# Changes to an Antibody Fv Against Beta2-Glycoprotein I

Target, human beta2-glycoprotein I: TKASCKLPVKKATVVYQGERVKIQEKFKNGMLHGDKVSFFCKNKEKKCSYTEDAQCIDGTIEVPKCFKEHSSLAFWKTDASDVKPC

Starting antibody Fv, each chain numbered sequentially from its first residue: VH: EVQLVESGGGLVQPGGSLRLSCAASEFTIDEYDMSWVRQAPGKGLEWVSVIYDSGGTNYADSVKGRFTISRDSSKNTLYLQMNSLRAEDTAVYYCARQEKFVGAQYWGQGTLVTVSS VL: DIQMTQPPSPLFASVGDRVTITCRASQSIRNYLAWYQQKPGKAPKLLIYKASLLWSGVPSRFSGSGSETEFTLTISSLQPDDFATYYCQQLYEYPYTFGQGTKVEIK

Predicted structure:
Amino acid sequence: TKASCKLPVKKATVVYQGERVKIQEKFKNGMLHGDKVSFFCKNKEKKCSYTEDAQCIDGTIEVPKCFKEHSSLAFWKTDASDVKPC
Amino acid sequence: EVQLVESGGGLVQPGGSLRLSCAASEFTIDEYDMSWVRQAPGKGLEWVSVIYDSGGTNYADSVKGRFTISRDSSKNTLYLQMNSLRAEDTAVYYCARQEKFVGAQYWGQGTLVTVSS
Amino acid sequence: DIQMTQPPSPLFASVGDRVTITCRASQSIRNYLAWYQQKPGKAPKLLIYKASLLWSGVPSRFSGSGSETEFTLTISSLQPDDFATYYCQQLYEYPYTFGQGTKVEIK
């Protein structure tokens, strides 16, 4: 039996299977093995955006890099300068 | 279920104006990017405009300066104000909920705008 | 603006055929490409996003591949419900342009 994961962050809006969800609501009881979410991230220096995936693998899930770089837990608000991918 | 219902289409003369509405249900419209996509009769899809969750906007060059996308959060409604209409603006206009890097996931059934003398 | 080109069109096919529809971008769009299906009188429906990911509720006979400038939508075994027009759209940068569409018609 593959272990489930605790959430990698307390609160965020992420993309799960192509739809925006609040991670703390969608995965209130944790994430199952194989569950994958995408975080919206910004590179403020280059004024571009990207995504970073987090996947539960048998009880382990890693915190996305963009969470550590002052990128908000997710970015829901963009302007024209932020829409282009890095 | 997510629903988008367009209204306000009709017949208008060249140079005229028309405002389209798109009523959204089951989600809060200003939490998502919203777009207008049009399709001339017998032709393909043409992206027209987007209003991002931030409130920022962008337009196709063919409509820039003539059309204005907006929203009213209290009515959960998206708008497209169309001014200086031309024959080439004749199309079915769809509103859609768009997701960054993904595309338009939910569409209305469209409203027809006919620009004719 | 990024131009999206969909040759060939129309495409004639029979039920059970493997159908391949192509889409070319005038510049790299990485994998930020969506595929839509549209039937007459109806709004388009999303099929594939990020070039290869299947949207919710879409049958597994649909698949997408490609990156950068060349993209392919494949229907592994055409069903009667699949006679429709298919559009690609780039989501790399505004204006988020569509291809001209490829109509799949009964042979």

Every structure and outcome below is a structure prediction model's view of the interface; none was measured in a laboratory.

## 1. Heavy-chain aspartate 53 to glutamate

Incorporating this mutation into the starting design, the first reference, was predicted to reduce affinity. Asp53, in CDR-H2, formed a salt bridge with the target's Arg20, packed against its Lys77, and hydrogen-bonded to the backbones of Lys77 and Thr78. Glu53 kept only the salt bridge. Nearby, heavy-chain Tyr52 lost its packing on the target's Val83. The longer side chain probably preserved the charge but not the compact fit. The reference stayed as it was.

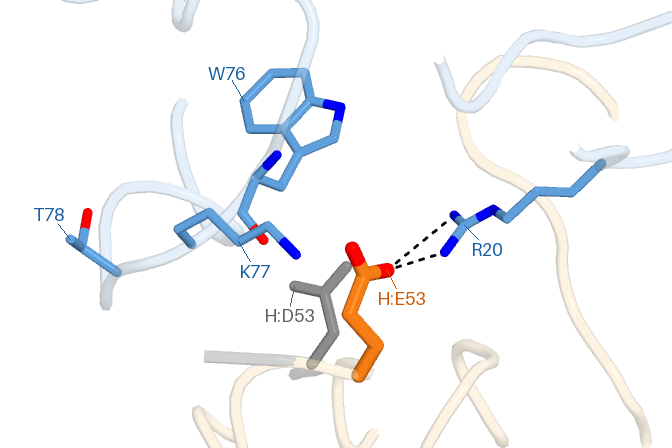
Heavy-chain aspartate 53 (gray) changed to glutamate (orange), with target residues Arg20, Trp76, Lys77 and Thr78 in blue. Throughout, dashed lines are the polar contacts of just the one model drawn; the text goes by what most predictions agree on, which may be fewer bonds.

## 2. Heavy-chain asparagine 58 to lysine and lysine 100 to leucine

As far as binding the target goes, this pair was predicted to be beneficial, and the variant became the new reference. Lys100, in CDR-H3, had packed on the target's Phe40 and Thr78 while sitting close to Arg20, which carries the same charge. Leu100 packed on Phe40 and Val83 instead. Removing that repulsion and adding a greasy side chain plausibly helped. Residue 58, in CDR-H2, made only marginal contact with the target's Ala80 before and after, but the two mutations were never separated. Elsewhere, heavy-chain Asp33 gained a salt bridge with Arg20, and Asp53 lost its backbone hydrogen bond to Lys77.

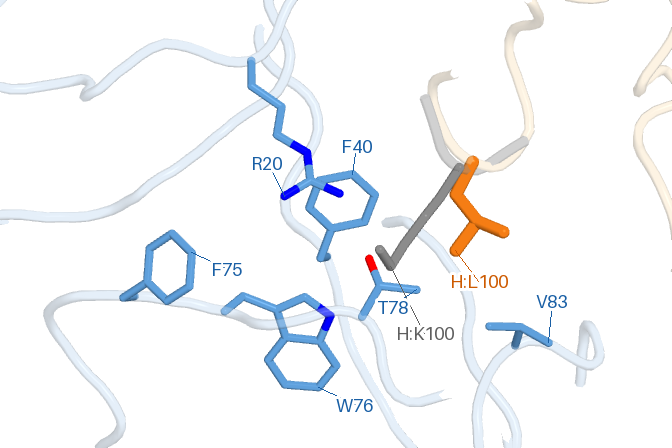
Heavy-chain lysine 100 changed to leucine, with target residues Arg20, Phe40, Phe75, Trp76, Thr78 and Val83.

## 3. Heavy-chain phenylalanine 101 to isoleucine and tyrosine 106 to tryptophan

Relative to the reference, this pair was likely, by prediction, to be strongly detrimental to binding. Both residues lie in CDR-H3. Phe101 had packed on the target's Ser49, Tyr50, Thr51 and Pro85, while Tyr106 packed on and hydrogen-bonded to Glu19. The model could not place the variant dependably, so there are no new contacts to compare. Isoleucine lacks the flat aromatic ring that covered the first patch, which may have contributed, but the pair cannot be divided. The reference was kept.

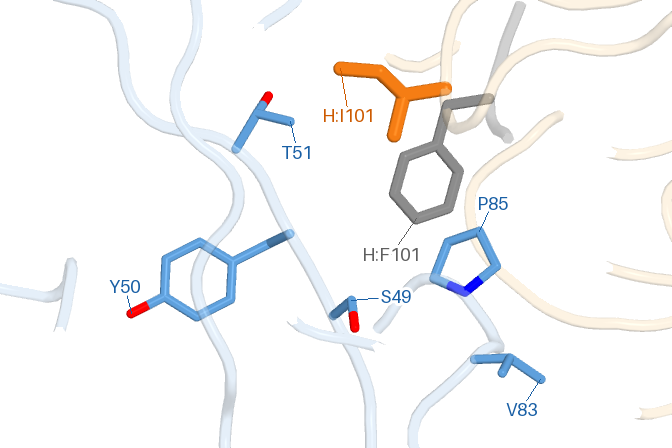
Heavy-chain phenylalanine 101 changed to isoleucine, with target residues Ser49, Tyr50, Thr51, Val83 and Pro85.

## 4. Heavy-chain tyrosine 32 to glutamate and tyrosine 52 to leucine

Incorporating these two mutations was predicted to reduce affinity by a large margin, so the reference did not change. Tyr32, in CDR-H1, had packed on the target's Arg20; Tyr52, in CDR-H2, had packed on Ala80 and Val83. No trustworthy arrangement emerged for the variant. Two aromatic surfaces were removed at once, a likely reason for the loss, though either change alone might have been enough.

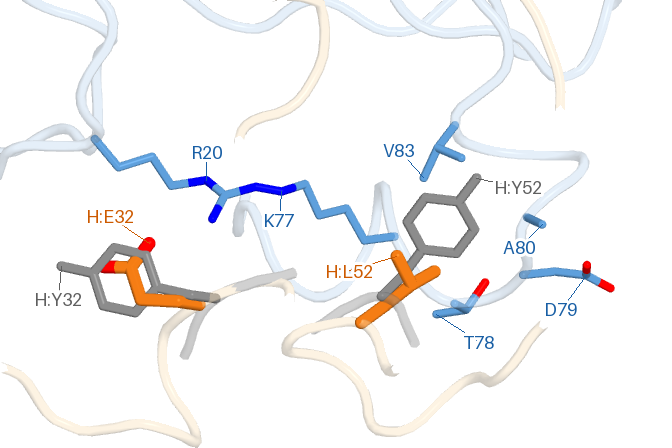
Heavy-chain tyrosine 32 changed to glutamate and tyrosine 52 to leucine, with target residues Arg20, Lys77, Thr78, Asp79, Ala80 and Val83.

## 5. Heavy-chain leucine 100 to isoleucine and phenylalanine 101 to leucine

As far as binding the target goes, this CDR-H3 pair was predicted to be severely detrimental, and the variant was set aside. Ile100 kept the packing of Leu100 on the target's Phe40 and Val83 and added Trp76. Leu101, however, only grazed Thr51 and Pro85, where Phe101 had packed on those two plus Ser49 and Tyr50. Heavy-chain Asp53 also lost its packing on Lys77. The smaller, non-aromatic side chain at 101 probably left that patch poorly covered, although the test did not isolate it.

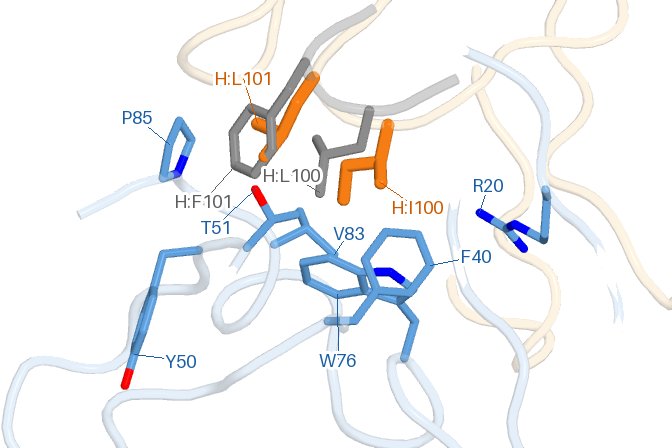
Heavy-chain leucine 100 changed to isoleucine and phenylalanine 101 to leucine, with target residues Arg20, Phe40, Tyr50, Thr51, Trp76, Val83 and Pro85.

## 6. Heavy-chain aspartate 53 to tyrosine

This mutation was likely, relative to the reference, to be highly detrimental to binding in the model's view, and it was not carried forward. Asp53 had a salt bridge with the target's Arg20 and packed on Lys77. Tyr53 packed on Arg20 and Trp76 and hydrogen-bonded to the backbone of Trp76, so it was hardly short of contacts. What it lacked was a negative charge to pair with Arg20, which may explain the result. Heavy-chain Tyr106 also lost its packing on Glu19.

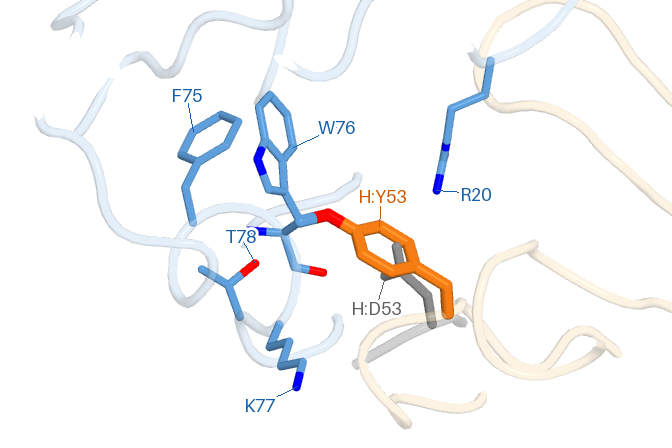
Heavy-chain aspartate 53 changed to tyrosine, with target residues Arg20, Phe75, Trp76, Lys77 and Thr78.

## 7. Heavy-chain phenylalanine 101 to methionine and light-chain tyrosine 32 to histidine

Incorporating this pair was predicted to reduce affinity, and the reference remained in place. Met101 still packed on the target's Thr51 and Pro85 but lost Ser49 and Tyr50. In CDR-L1, Tyr32 had packed on Pro85, which His32 scarcely reached. Heavy-chain Asp53 also lost its packing on Lys77. Both replacements covered less of the target, a plausible cause, with the blame not assignable to either one.

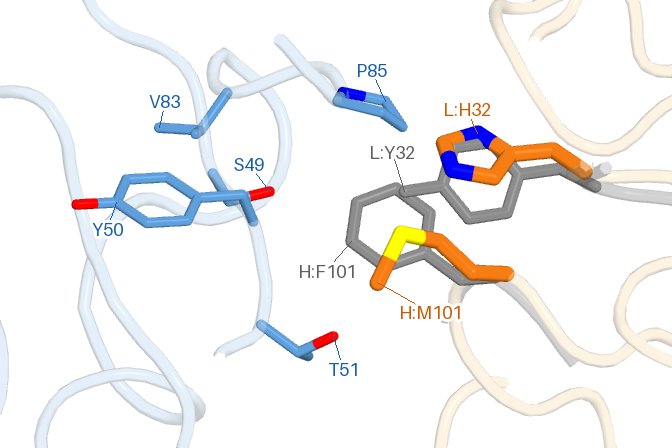
Heavy-chain phenylalanine 101 changed to methionine and light-chain tyrosine 32 to histidine, with target residues Ser49, Tyr50, Thr51, Val83 and Pro85.

## 8. Heavy-chain tyrosine 52 to aspartate

As far as binding the target goes, this single mutation was predicted to be very detrimental, leaving the reference unchanged. Tyr52 had packed on the target's Ala80 and Val83. Asp52 instead hydrogen-bonded to the backbone of Ala80 and lost the packing. A small, charged side chain is a poor partner for the nonpolar Val83, and one hydrogen bond apparently did not compensate.

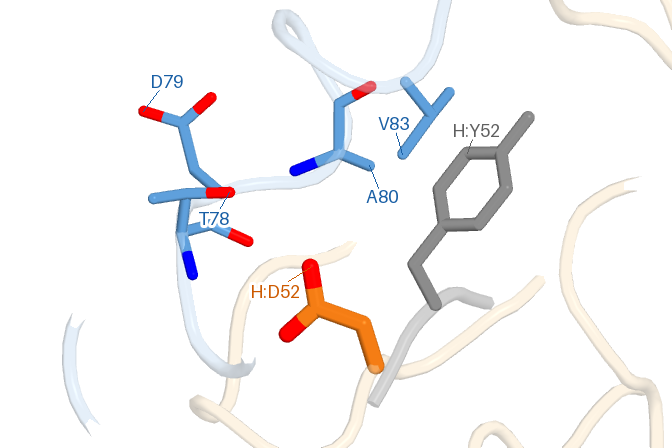
Heavy-chain tyrosine 52 changed to aspartate, with target residues Thr78, Asp79, Ala80 and Val83.

## 9. Light-chain arginine 30 to tryptophan and tyrosine 49 to glutamine

Relative to the reference, this pair was likely to be greatly detrimental to binding, according to the prediction, and was dropped. Arg30, in CDR-L1, had hydrogen-bonded to the backbone of the target's Cys86. Tyr49, a framework residue, had packed on Gly18 and hydrogen-bonded to its backbone. The model gave no reliable placement for the variant. Tryptophan cannot supply arginine's positive charge, and glutamine has no aromatic ring; either loss might matter.

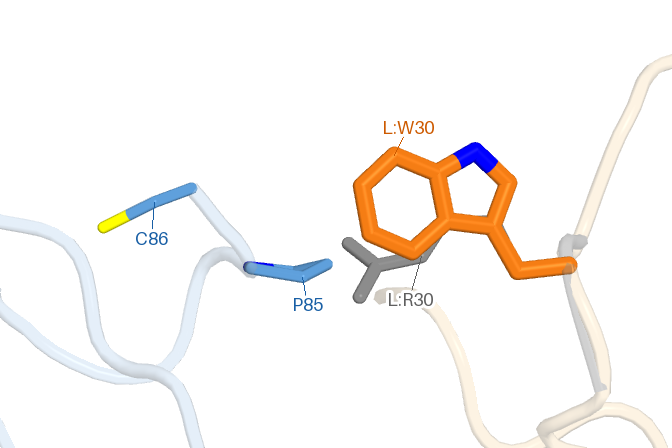
Light-chain arginine 30 changed to tryptophan, the variant laid onto the earlier design's pose, with target residues Pro85 and Cys86.

## 10. Light-chain arginine 30 to lysine and tryptophan 55 to phenylalanine

Incorporating these mutations was predicted to boost affinity, and the variant became the new reference. Both substitutions were conservative: Lys30 kept the hydrogen bond to the backbone of the target's Cys86, and Phe55, in CDR-L2, still packed on Gly18 and Glu19. The differences lay nearby. Light-chain Tyr49 gained packing on Val15, and light-chain Lys50 gained hydrogen bonds to Ser38 and Thr51. In exchange, heavy-chain Asp33 and Asp53 lost their salt bridges with Arg20, and Glu99 its packing there. The light-chain gains may have outweighed those losses, but neither mutation was tested alone.

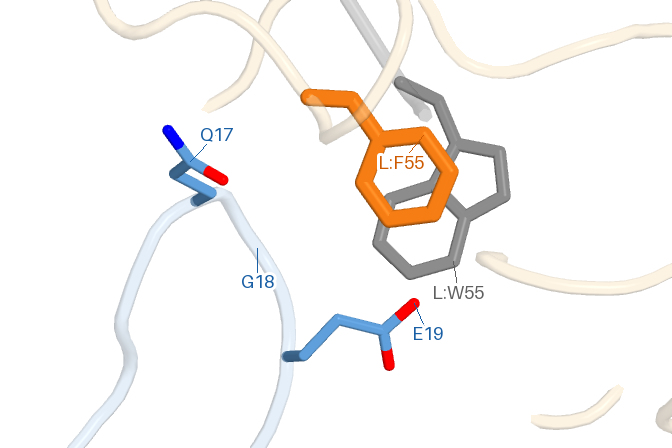
Light-chain tryptophan 55 changed to phenylalanine, with target residues Gln17, Gly18 and Glu19.

## 11. Heavy-chain aspartate 53 to glutamate, on the new reference

As far as binding the target goes, this mutation was predicted to be roughly neutral, so the reference stood. Here Asp53 only packed on the target's Lys77. Glu53 gave that up and formed a salt bridge with Arg20. One contact was traded for another, which fits a level result. The same mutation had looked harmful earlier, when Asp53 had more contacts to lose.

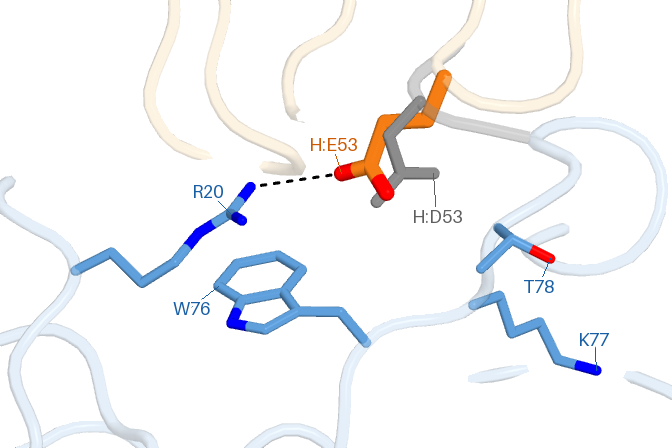
Heavy-chain aspartate 53 changed to glutamate, with target residues Arg20, Trp76, Lys77 and Thr78.

## 12. Heavy-chain serine 54 to phenylalanine and light-chain tyrosine 49 to methionine

Relative to the reference, this pair was likely to be heavily detrimental to binding, again by prediction, and the reference was retained. Ser54, in CDR-H2, had packed on the target's Asp79. Tyr49 had packed on Val15, Gln17 and Gly18 and hydrogen-bonded to the backbones of the last two. The variant had no dependable pose. Methionine could not replace both the ring and the hydroxyl of tyrosine, but bulky Phe54 may also have been at fault.

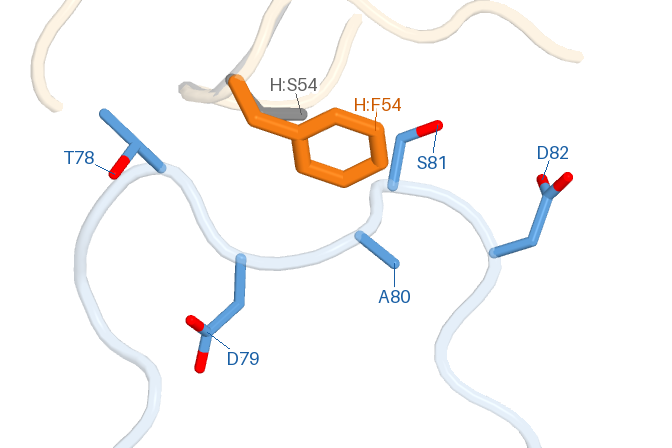
Heavy-chain serine 54 changed to phenylalanine, the variant laid onto the earlier design's pose, with target residues Thr78, Asp79, Ala80, Ser81 and Asp82.

## 13. Heavy-chain tyrosine 32 to aspartate and light-chain phenylalanine 55 to tyrosine

Incorporating this pair was predicted to reduce affinity sharply, and it was not adopted. Tyr32 had packed on the target's Arg20, and Phe55 on Gly18 and Glu19. Once more the model reached no convincing placement. Aspartate could offer Arg20 an opposite charge but not tyrosine's broad aromatic surface, a possible reason. The added hydroxyl at 55 cannot be judged separately.

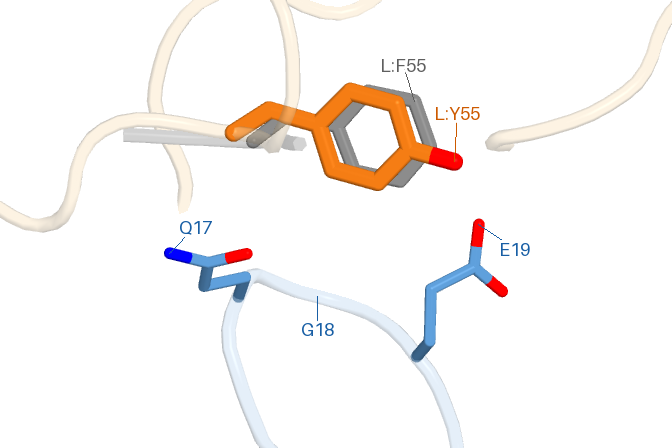
Light-chain phenylalanine 55 changed to tyrosine, the variant laid onto the earlier design's pose, with target residues Gln17, Gly18 and Glu19.

## 14. Light-chain glutamate 93 to proline

As far as binding the target goes, this single mutation was predicted to be beneficial, and the variant became the reference. Glu93, in CDR-L3, had a salt bridge with the target's Lys84 in the starting design, but in the latest reference it only brushed Pro85. Pro93 did the same. The contacts therefore do not explain the improvement.

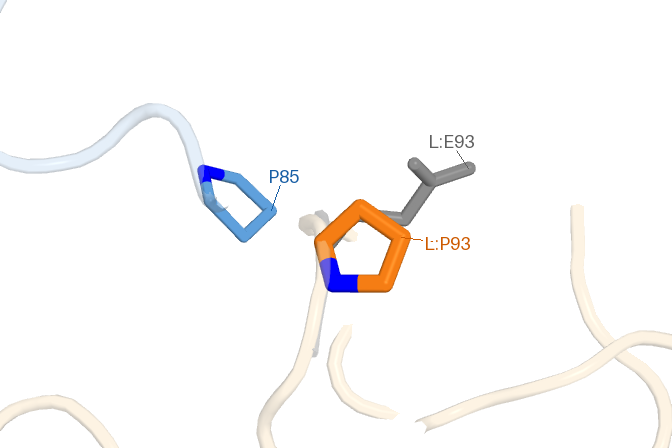
Light-chain glutamate 93 changed to proline, with target residue Pro85.

## 15. Heavy-chain tyrosine 52 to phenylalanine and light-chain tyrosine 49 to aspartate

Relative to the reference, this pair was likely, on the model's reading, to be profoundly detrimental to binding, and the reference held. Tyr52 had packed on the target's Val83; Tyr49 had packed on Val15, Gln17 and Gly18, with hydrogen bonds to the backbones of Gln17 and Gly18. No credible pose was found. Phe52 keeps an aromatic ring, whereas Asp49 removes one, so the light-chain change is the likelier culprit, though this remains unproven.

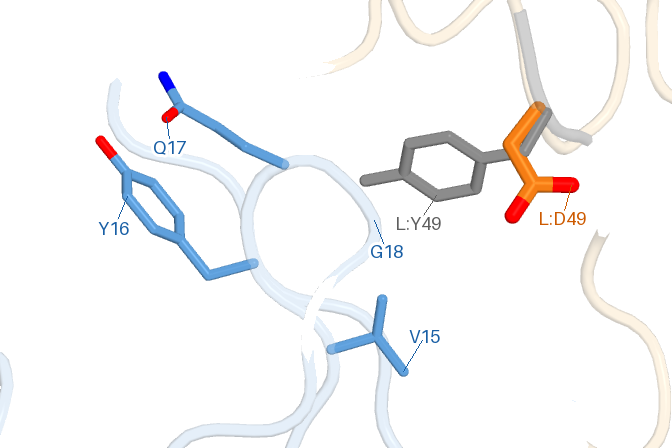
Light-chain tyrosine 49 changed to aspartate, the variant laid onto the earlier design's pose, with target residues Val15, Tyr16, Gln17 and Gly18.

The variant from the fourteenth trial was the overall best, predicted to bind far better than the starting design: VH: EVQLVESGGGLVQPGGSLRLSCAASEFTIDEYDMSWVRQAPGKGLEWVSVIYDSGGTKYADSVKGRFTISRDSSKNTLYLQMNSLRAEDTAVYYCARQELFVGAQYWGQGTLVTVSS VL: DIQMTQPPSPLFASVGDRVTITCRASQSIKNYLAWYQQKPGKAPKLLIYKASLLFSGVPSRFSGSGSETEFTLTISSLQPDDFATYYCQQLYPYPYTFGQGTKVEIK

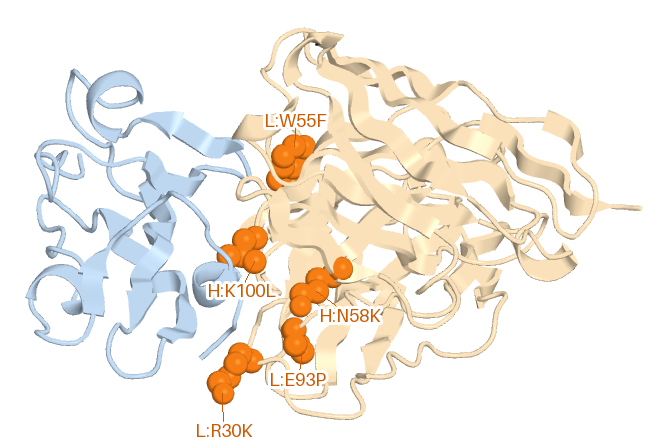
The whole final complex, target in pale blue and binder in pale orange, with side chains that differ from the start shown as orange spheres.

## What this target wants from a binder

The predictions favor a broad aromatic side chain at heavy-chain 101, against the target's Phe40, Ser49, Tyr50, Thr51 and Pro85. Isoleucine, leucine and methionine all fared worse there, though always alongside another mutation. Heavy-chain 100 favors a nonpolar residue such as leucine against Phe40 and Val83, rather than a lysine near Arg20.

Tyrosine is favored at heavy-chain 52, beside Val83; aspartate alone was very damaging. Tyrosine also looks best at heavy-chain 32, over Arg20, where both acidic replacements failed in company. At heavy-chain 53, an acidic residue is preferable to tyrosine, and whether glutamate matches aspartate depends on the surrounding design.

On the light chain, Tyr49 combines packing with hydrogen bonds around Gln17 and Gly18, and none of its three replacements held up, although each was paired. Position 55 accepts phenylalanine against Gly18 and Glu19, and position 30 accepts lysine. Lys50 was never mutated, but in the final model it hydrogen-bonds to Ser38 and Thr51 and forms a salt bridge with Asp53 of the target, so a positive charge there seems worth keeping. Proline at 93 is favored for reasons the contacts do not show.

Above all, the predictions advise against trading the aromatic anchors for small or charged side chains, and against placing positive charge beside Arg20.